Student: What chemical problem does this site on the DUF58 domain-containing protein from Arcobacteraceae pose?

Tutor: It mixes aromatic and aliphatic side chains with charged and polar ones, across helices and loops. A binder has to cover the greasy parts without leaving polar groups buried and unpaired. All structures and outcomes here are computed, with effects judged from interface scores rather than measured in experiments.

Student: The target sequence is: MYDKAKEIIIKAKTNIFNSNLGGQLTSLKGEGLDFKEIKEYSYGDNIKNINWKATAKSNSLKVNVFDESRQLNIIVAFLINGSLEFGSVNMKQDIAAEIIALLGFSSIYNHDLLFPIFFSNKSEIFYEPTYDETIIYKLIQDALEIKCIKKEVNYKNFCDYVNNTMKQRSVIFVVGDFYGDVDLSQIAYKNDVYALIVRDRLEEYPLLNGEFELVNAINLKSSEFNITKDVAKKYKELLDLQDEQLEEHFLKHRIKHGKIYTDDDIFLRLSQIIKG

The starting minibinder, 65 residues long, is: EKLRISFLFNERELNLVELFLNIAKQFMKRFGEEPDDEEAEEFYDMAAIIVVQGKQLRAKKKKKK

Predicted complex (target, then binder):
Amino acid sequence: MYDKAKEIIIKAKTNIFNSNLGGQLTSLKGEGLDFKEIKEYSYGDNIKNINWKATAKSNSLKVNVFDESRQLNIIVAFLINGSLEFGSVNMKQDIAAEIIALLGFSSIYNHDLLFPIFFSNKSEIFYEPTYDETIIYKLIQDALEIKCIKKEVNYKNFCDYVNNTMKQRSVIFVVGDFYGDVDLSQIAYKNDVYALIVRDRLEEYPLLNGEFELVNAINLKSSEFNITKDVAKKYKELLDLQDEQLEEHFLKHRIKHGKIYTDDDIFLRLSQIIKG
Amino acid sequence: EKLRISFLFNERELNLVELFLNIAKQFMKRFGEEPDDEEAEEFYDMAAIIVVQGKQLRAKKKKKK
């Protein structure tokens, strides 16, 4: 657990320093500086900011004043349910922790306010909004260690929690499996929401069908299991229908989204989803 | 052609099997369907195989290291 957290931290920091993920979060702020006001020219003001139109009207030298840069409120929400403890080659929970690390470090290195949320049907771990990098080490350890089994996401409670704890417009990254009755409309109407869908290919497309015998290795009792092509096909059709409804919901509410599989290059895939 | 696979399920793995079974049932219910007993058993079997295959693939990865 500790060694895995350290590996995730090093990988995330290396990817951010060697790439432009921080620049991609900066692009969410929009281009250019926010205009603030026009004032009299003072010694040391940047000549490029002279407002020639206002200067001409006033017969005195005027400059535009800009805010340095807009800072964002970045919510990184980890939606916790039992499926996160599944994985084939890599665990879904480990992938979620890596996503959280990438978003956390990128937010802090862009000087944004980071608000982590770990949520099931209730807040699982409380975090204060922060500019402090040291919280990310705790976040990753908590993400890897939290027990997800028997937990379920309540999306209404999650949205209520977000709206009650962060009043200002925010960029919200929601990390989870998004099974069930997903409704993020309550946070999407005023916030920029990204849905990061963590899945394992095996949970979507079982590799085997036919008859199987599973034997309990301790008591040597066996159970016969049968996966027909019909059952596997029906499961895939139902999942596809659920994911179609999910897609419709996200498009209707302008929620950017994408799937991240446990065998993906996490940094590359996250970058693709953010860029759009 | 019967594949014989021996597995010891711990409590965590049994909970994952139940979870995937419940996900499948919720999909059906959401689209106006209800599984009969045979179909529910088949979904349980699928969930068990998914969990078993995941465990096998993780074990293979650890041995390569």

What does the swap R30L do?

Tutor: It scores below the starting design. In the binder's second helix, R30 forms a salt bridge with target D181 and hydrogen bonds to Q245 and the G180 backbone. Leucine only rests against Q242, which probably cannot repay the lost polar bonds.

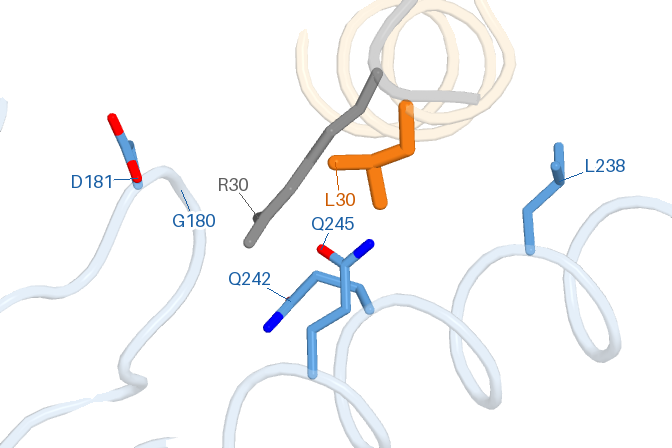
R30L near target G180, D181, Q242 and Q245, with the old side chain gray, the new one orange and target residues blue. These views use one predicted model apiece and draw its polar contacts as dashes; the text goes by what most predictions agree on, which may be fewer bonds.

Student: And R12F, earlier in that helix?

Tutor: That is a large predicted loss. R12 lies against target E85 and I149 and pairs its charge with E85. Phenylalanine cannot make that pair, a plausible cause, but the candidate has no reliable modelled placement, so its contacts are unknown.

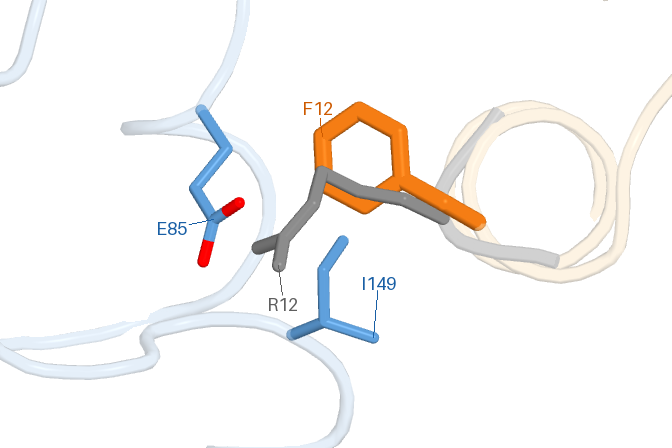
R12F with target E85 and I149.

Student: How does F27L fare?

Tutor: It comes out ahead in the prediction and becomes the parent sequence. F27, also in the second helix, touches target Y179, Y235, L238, L239 and Q242. Leucine keeps all but Y179, and binder I23 now reaches Y235. A smaller hydrophobic side chain may let the helix settle more comfortably.

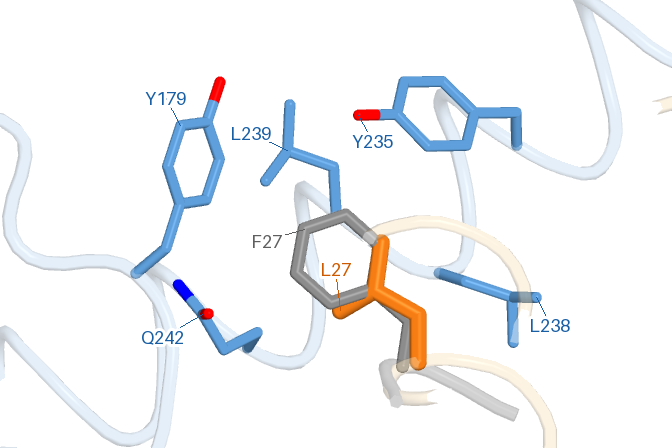
F27L among target Y179, Y235, L238, L239 and Q242.

Student: What about F43E+M46N+R58P, in the third helix?

Tutor: The candidate falls far behind in the prediction. In the parent sequence, F43 and M46 cover target V231 and Y235, while R58 hydrogen bonds to the G87 backbone and lies along S88 and M91. No dependable binding arrangement emerges after the swaps. Polar groups suit a greasy patch poorly and proline disrupts helices, but these effects cannot be separated.

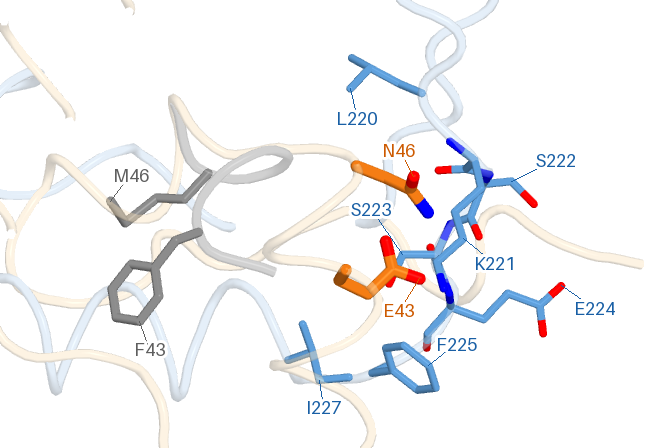
M46N and F43E, laid onto the earlier design's pose, with target L220, E224, F225 and I227.

Student: Where does F9E+N15F+I49V land?

Tutor: Below the parent sequence by the score. Loop residue F9 only grazes target I218, and glutamate finds no lasting partner. Position 15 meets I149 and K150 with either side chain, while position 49 trades F212 for I227. Binder I23 also loses Y235, though no single swap can be blamed.

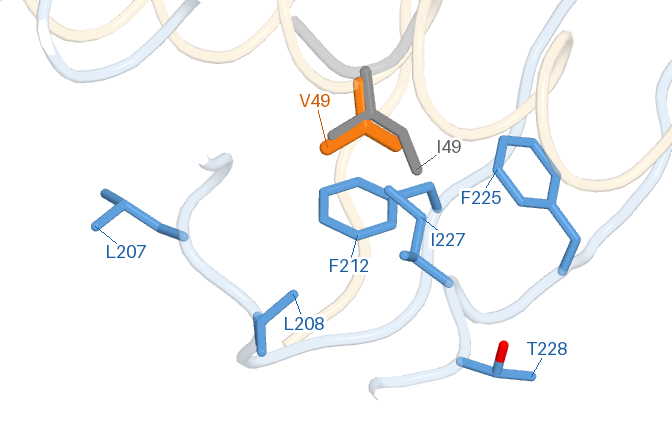
I49V with target L208, F212, F225 and I227.

Student: What happens with V52G?

Tutor: It is predicted to impair binding. V52, in the third helix, merely brushes target L214, and glycine holds no contact. The binder's N-terminal segment gains polar bonds, but R12, N15 and I23 lose packing against I149, K150 and Y235. Glycine may loosen the helix and shift the fit.

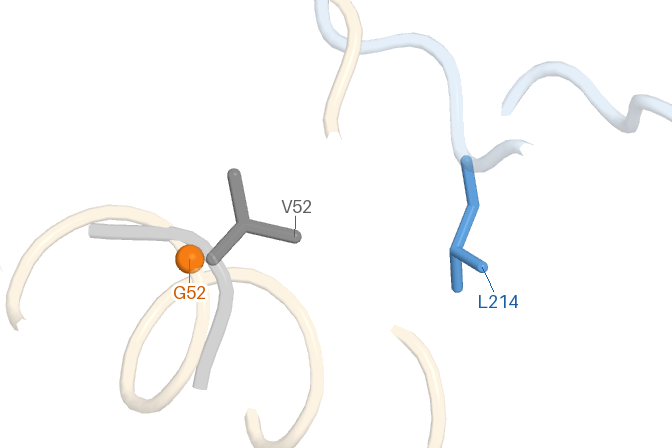
V52G beside target L214.

Student: And F20Q?

Tutor: It is inferior by the score. F20, in the second helix, sits against target F86 and E203. Glutamine keeps F86 and hydrogen bonds to Y235, but leaves E203, and binder R12 loses its hold on E85 and I149. The new bond and extra packing by L19 and I23 apparently do not make up for the ring.

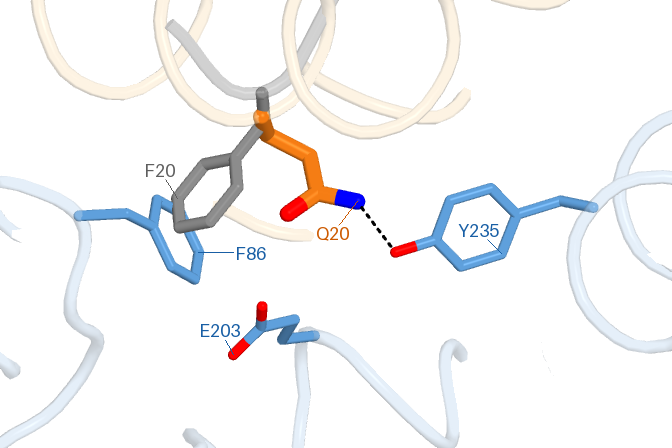
F20Q, with the old binder laid onto the new pose, near target F86, E203 and Y235.

Student: How does R4F+E11D+F31L compare?

Tutor: It scores far below the parent sequence. R4 gives up its salt bridge with target E213, and the phenylalanine leans on E224 instead. Position 11 is peripheral either way. F31 spans L238, L241, Q242 and Q245, whereas leucine reaches only L241, and binder I23 and L27 both lose Y235. Thinner coverage of that target helix may matter, although F31L is not isolated.

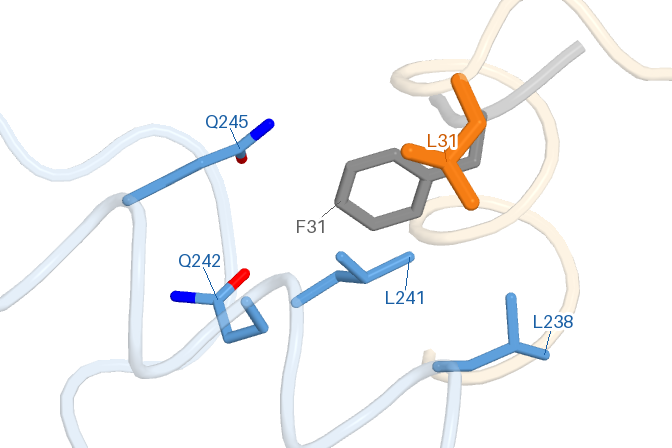
F31L with target L238, L241, Q242 and Q245.

Student: What does L14F do?

Tutor: The result is a predicted loss. L14, in the second helix, hardly reaches target I218, and phenylalanine makes no stable contact, while binder R4 gains a salt bridge with E224. These contacts do not explain the outcome.

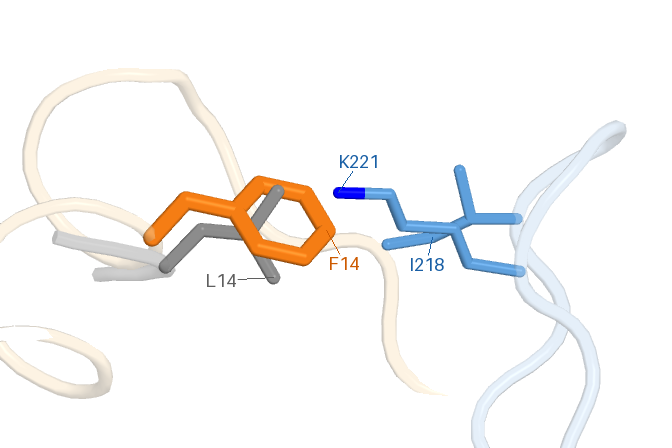
L14F near target I218 and K221.

Student: And F20Y+I50M+G54A?

Tutor: This candidate is superior by the score and becomes the parent sequence. Tyrosine keeps the ring against target F86 and E203 and adds a hydrogen bond to E203. In the third helix, methionine retains isoleucine's contacts with F86, E203 and P206 and adds L202. Alanine nestles against F86 and S88, which glycine scarcely touches. Fuller packing around F86 is a likely reason, but the credit belongs to the set.

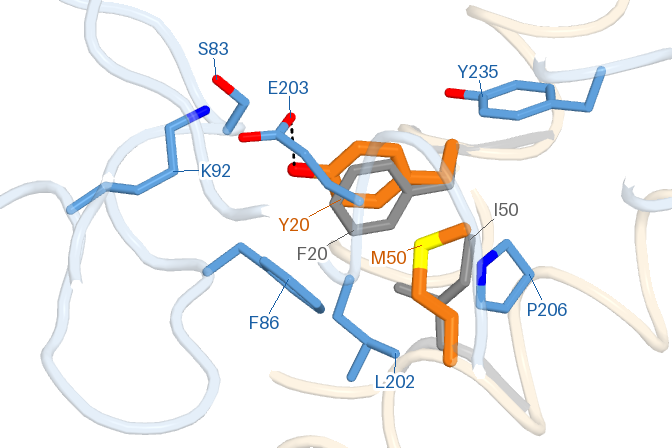
I50M and F20Y around target F86, L202, E203 and P206.

Student: What comes of I5A+L27D+E33D?

Tutor: It is predicted to impair binding severely. I5 has side-chain contact with target L214 and a backbone bond to V215, and alanine keeps neither. Aspartate at 27 retains Q242 but abandons Y235, L238 and L239. The shorter acid at loop position 33 loses the salt bridge to K234. A charge facing hydrophobic residues is probably costly, though any of the swaps could contribute.

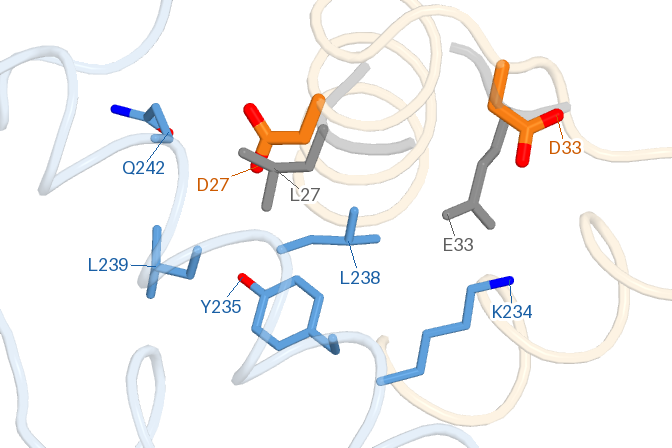
L27D and E33D with target K234, Y235, L238, L239 and Q242.

Student: How about E42A+L57V+K65N?

Tutor: It is a predicted gain, and all its swaps enter the parent sequence. In the third helix, E42 touches target V231, and alanine adds I227. Valine at 57 keeps leucine's contact with S88 and adds V89. Terminal position 65 has no persistent partner before or after. Elsewhere, binder M28 gains L238, E38 gains I227, and I49 moves from F212 to L208, while I5 and F7 lose contacts. Removing a charge beside a greasy surface may help, but that swap is not tested alone.

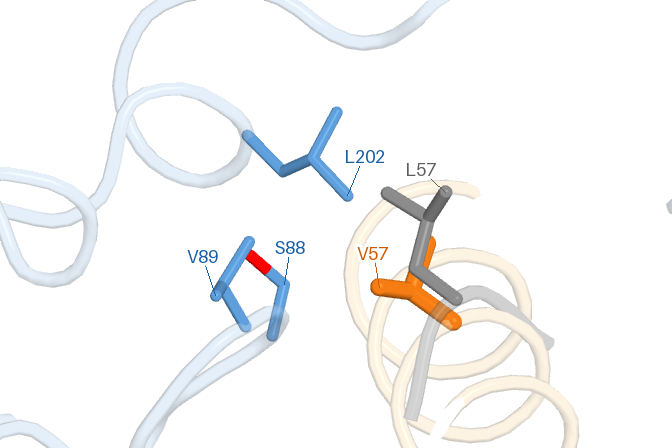
L57V with target S88, V89 and L202.

Student: What does D45Q+M46L+I49M give?

Tutor: It comes out behind in the prediction. In the third helix, D45 rests on target L220, whereas glutamine just skims T228. Leucine at 46 keeps methionine's partners, P206, V231, A232 and Y235. Position 49 leaves L208 and I218 for T228, and binder E38 and A42 lose I227. The lost packing offers a possible explanation for the set.

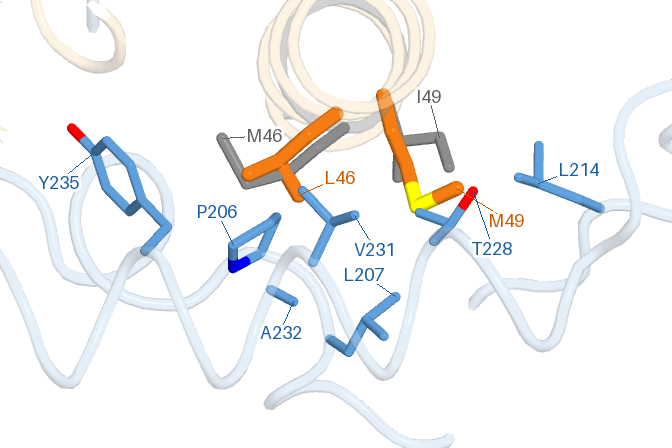
M46L and I49M with target P206, T228, V231, A232 and Y235.

Student: And A24Y+F43I+V51Q?

Tutor: By the score it is far inferior. A24, in the second helix, sits against target Y235. Tyrosine adds V231 and L238, with a hydrogen bond to the V231 backbone, and glutamine at 51 meets F86 more fully than valine does. Yet F43's packing on V231 and Y235 dwindles to a faint touch of V231 with isoleucine, and binder N15, I23 and R30 each lose contact with a partner. Crowding at 24 or the missing ring at 43 could be responsible.

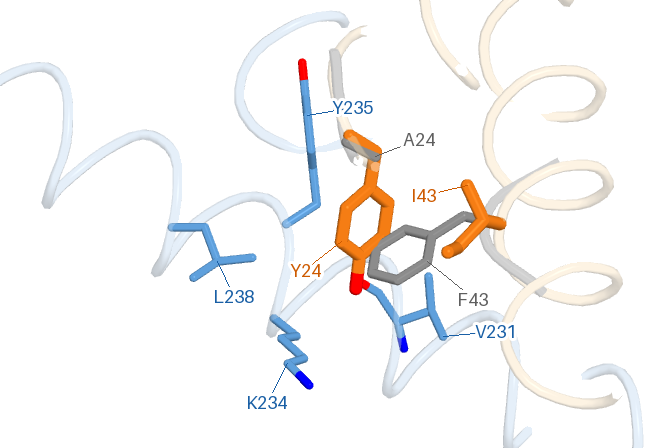
A24Y and F43I with target V231, K234, Y235 and L238.

Student: Which design is best overall?

Tutor: The one carrying F20Y+F27L+E42A+I50M+G54A+L57V+K65N. It scores far above the start, and its interface is predicted with confidence.

Its sequence is: EKLRISFLFNERELNLVELYLNIAKQLMKRFGEEPDDEEAEAFYDMAAIMVVQAKQVRAKKKKKN

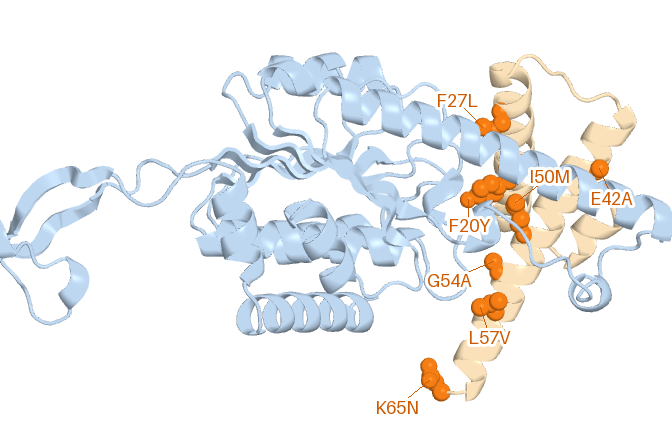
The whole final complex, with the target pale blue, the binder pale orange and side chains that differ from the start as orange spheres.

Student: So what does this target want from a binder?

Tutor: The predictions favor hydrophobic coverage from the second and third helices, with polar partners around it. Binder I23, A24, L27, F31, F43 and M46 cover the target helix bearing V231, Y235 and L238. Leucine is preferred to phenylalanine at 27, while grouped swaps tentatively support staying small at 24 and aromatic at 31 and 43. Around target F86 and E203, the favored combination is tyrosine at 20, methionine at 50 and alanine at 54. The best design also has compact nonpolar side chains at 42 and 57.

At the edges, the predictions favor keeping R12 beside target E85 and R30 beside D181 and Q245, and the best design retains E33 and E39 against K234. They argue against making those arginines hydrophobic, putting glutamine at 20 or glycine at 52, and adding bulk at 14. Less certainly, because the swaps come in groups, they also discourage acids at 27 or 43 and proline at 58.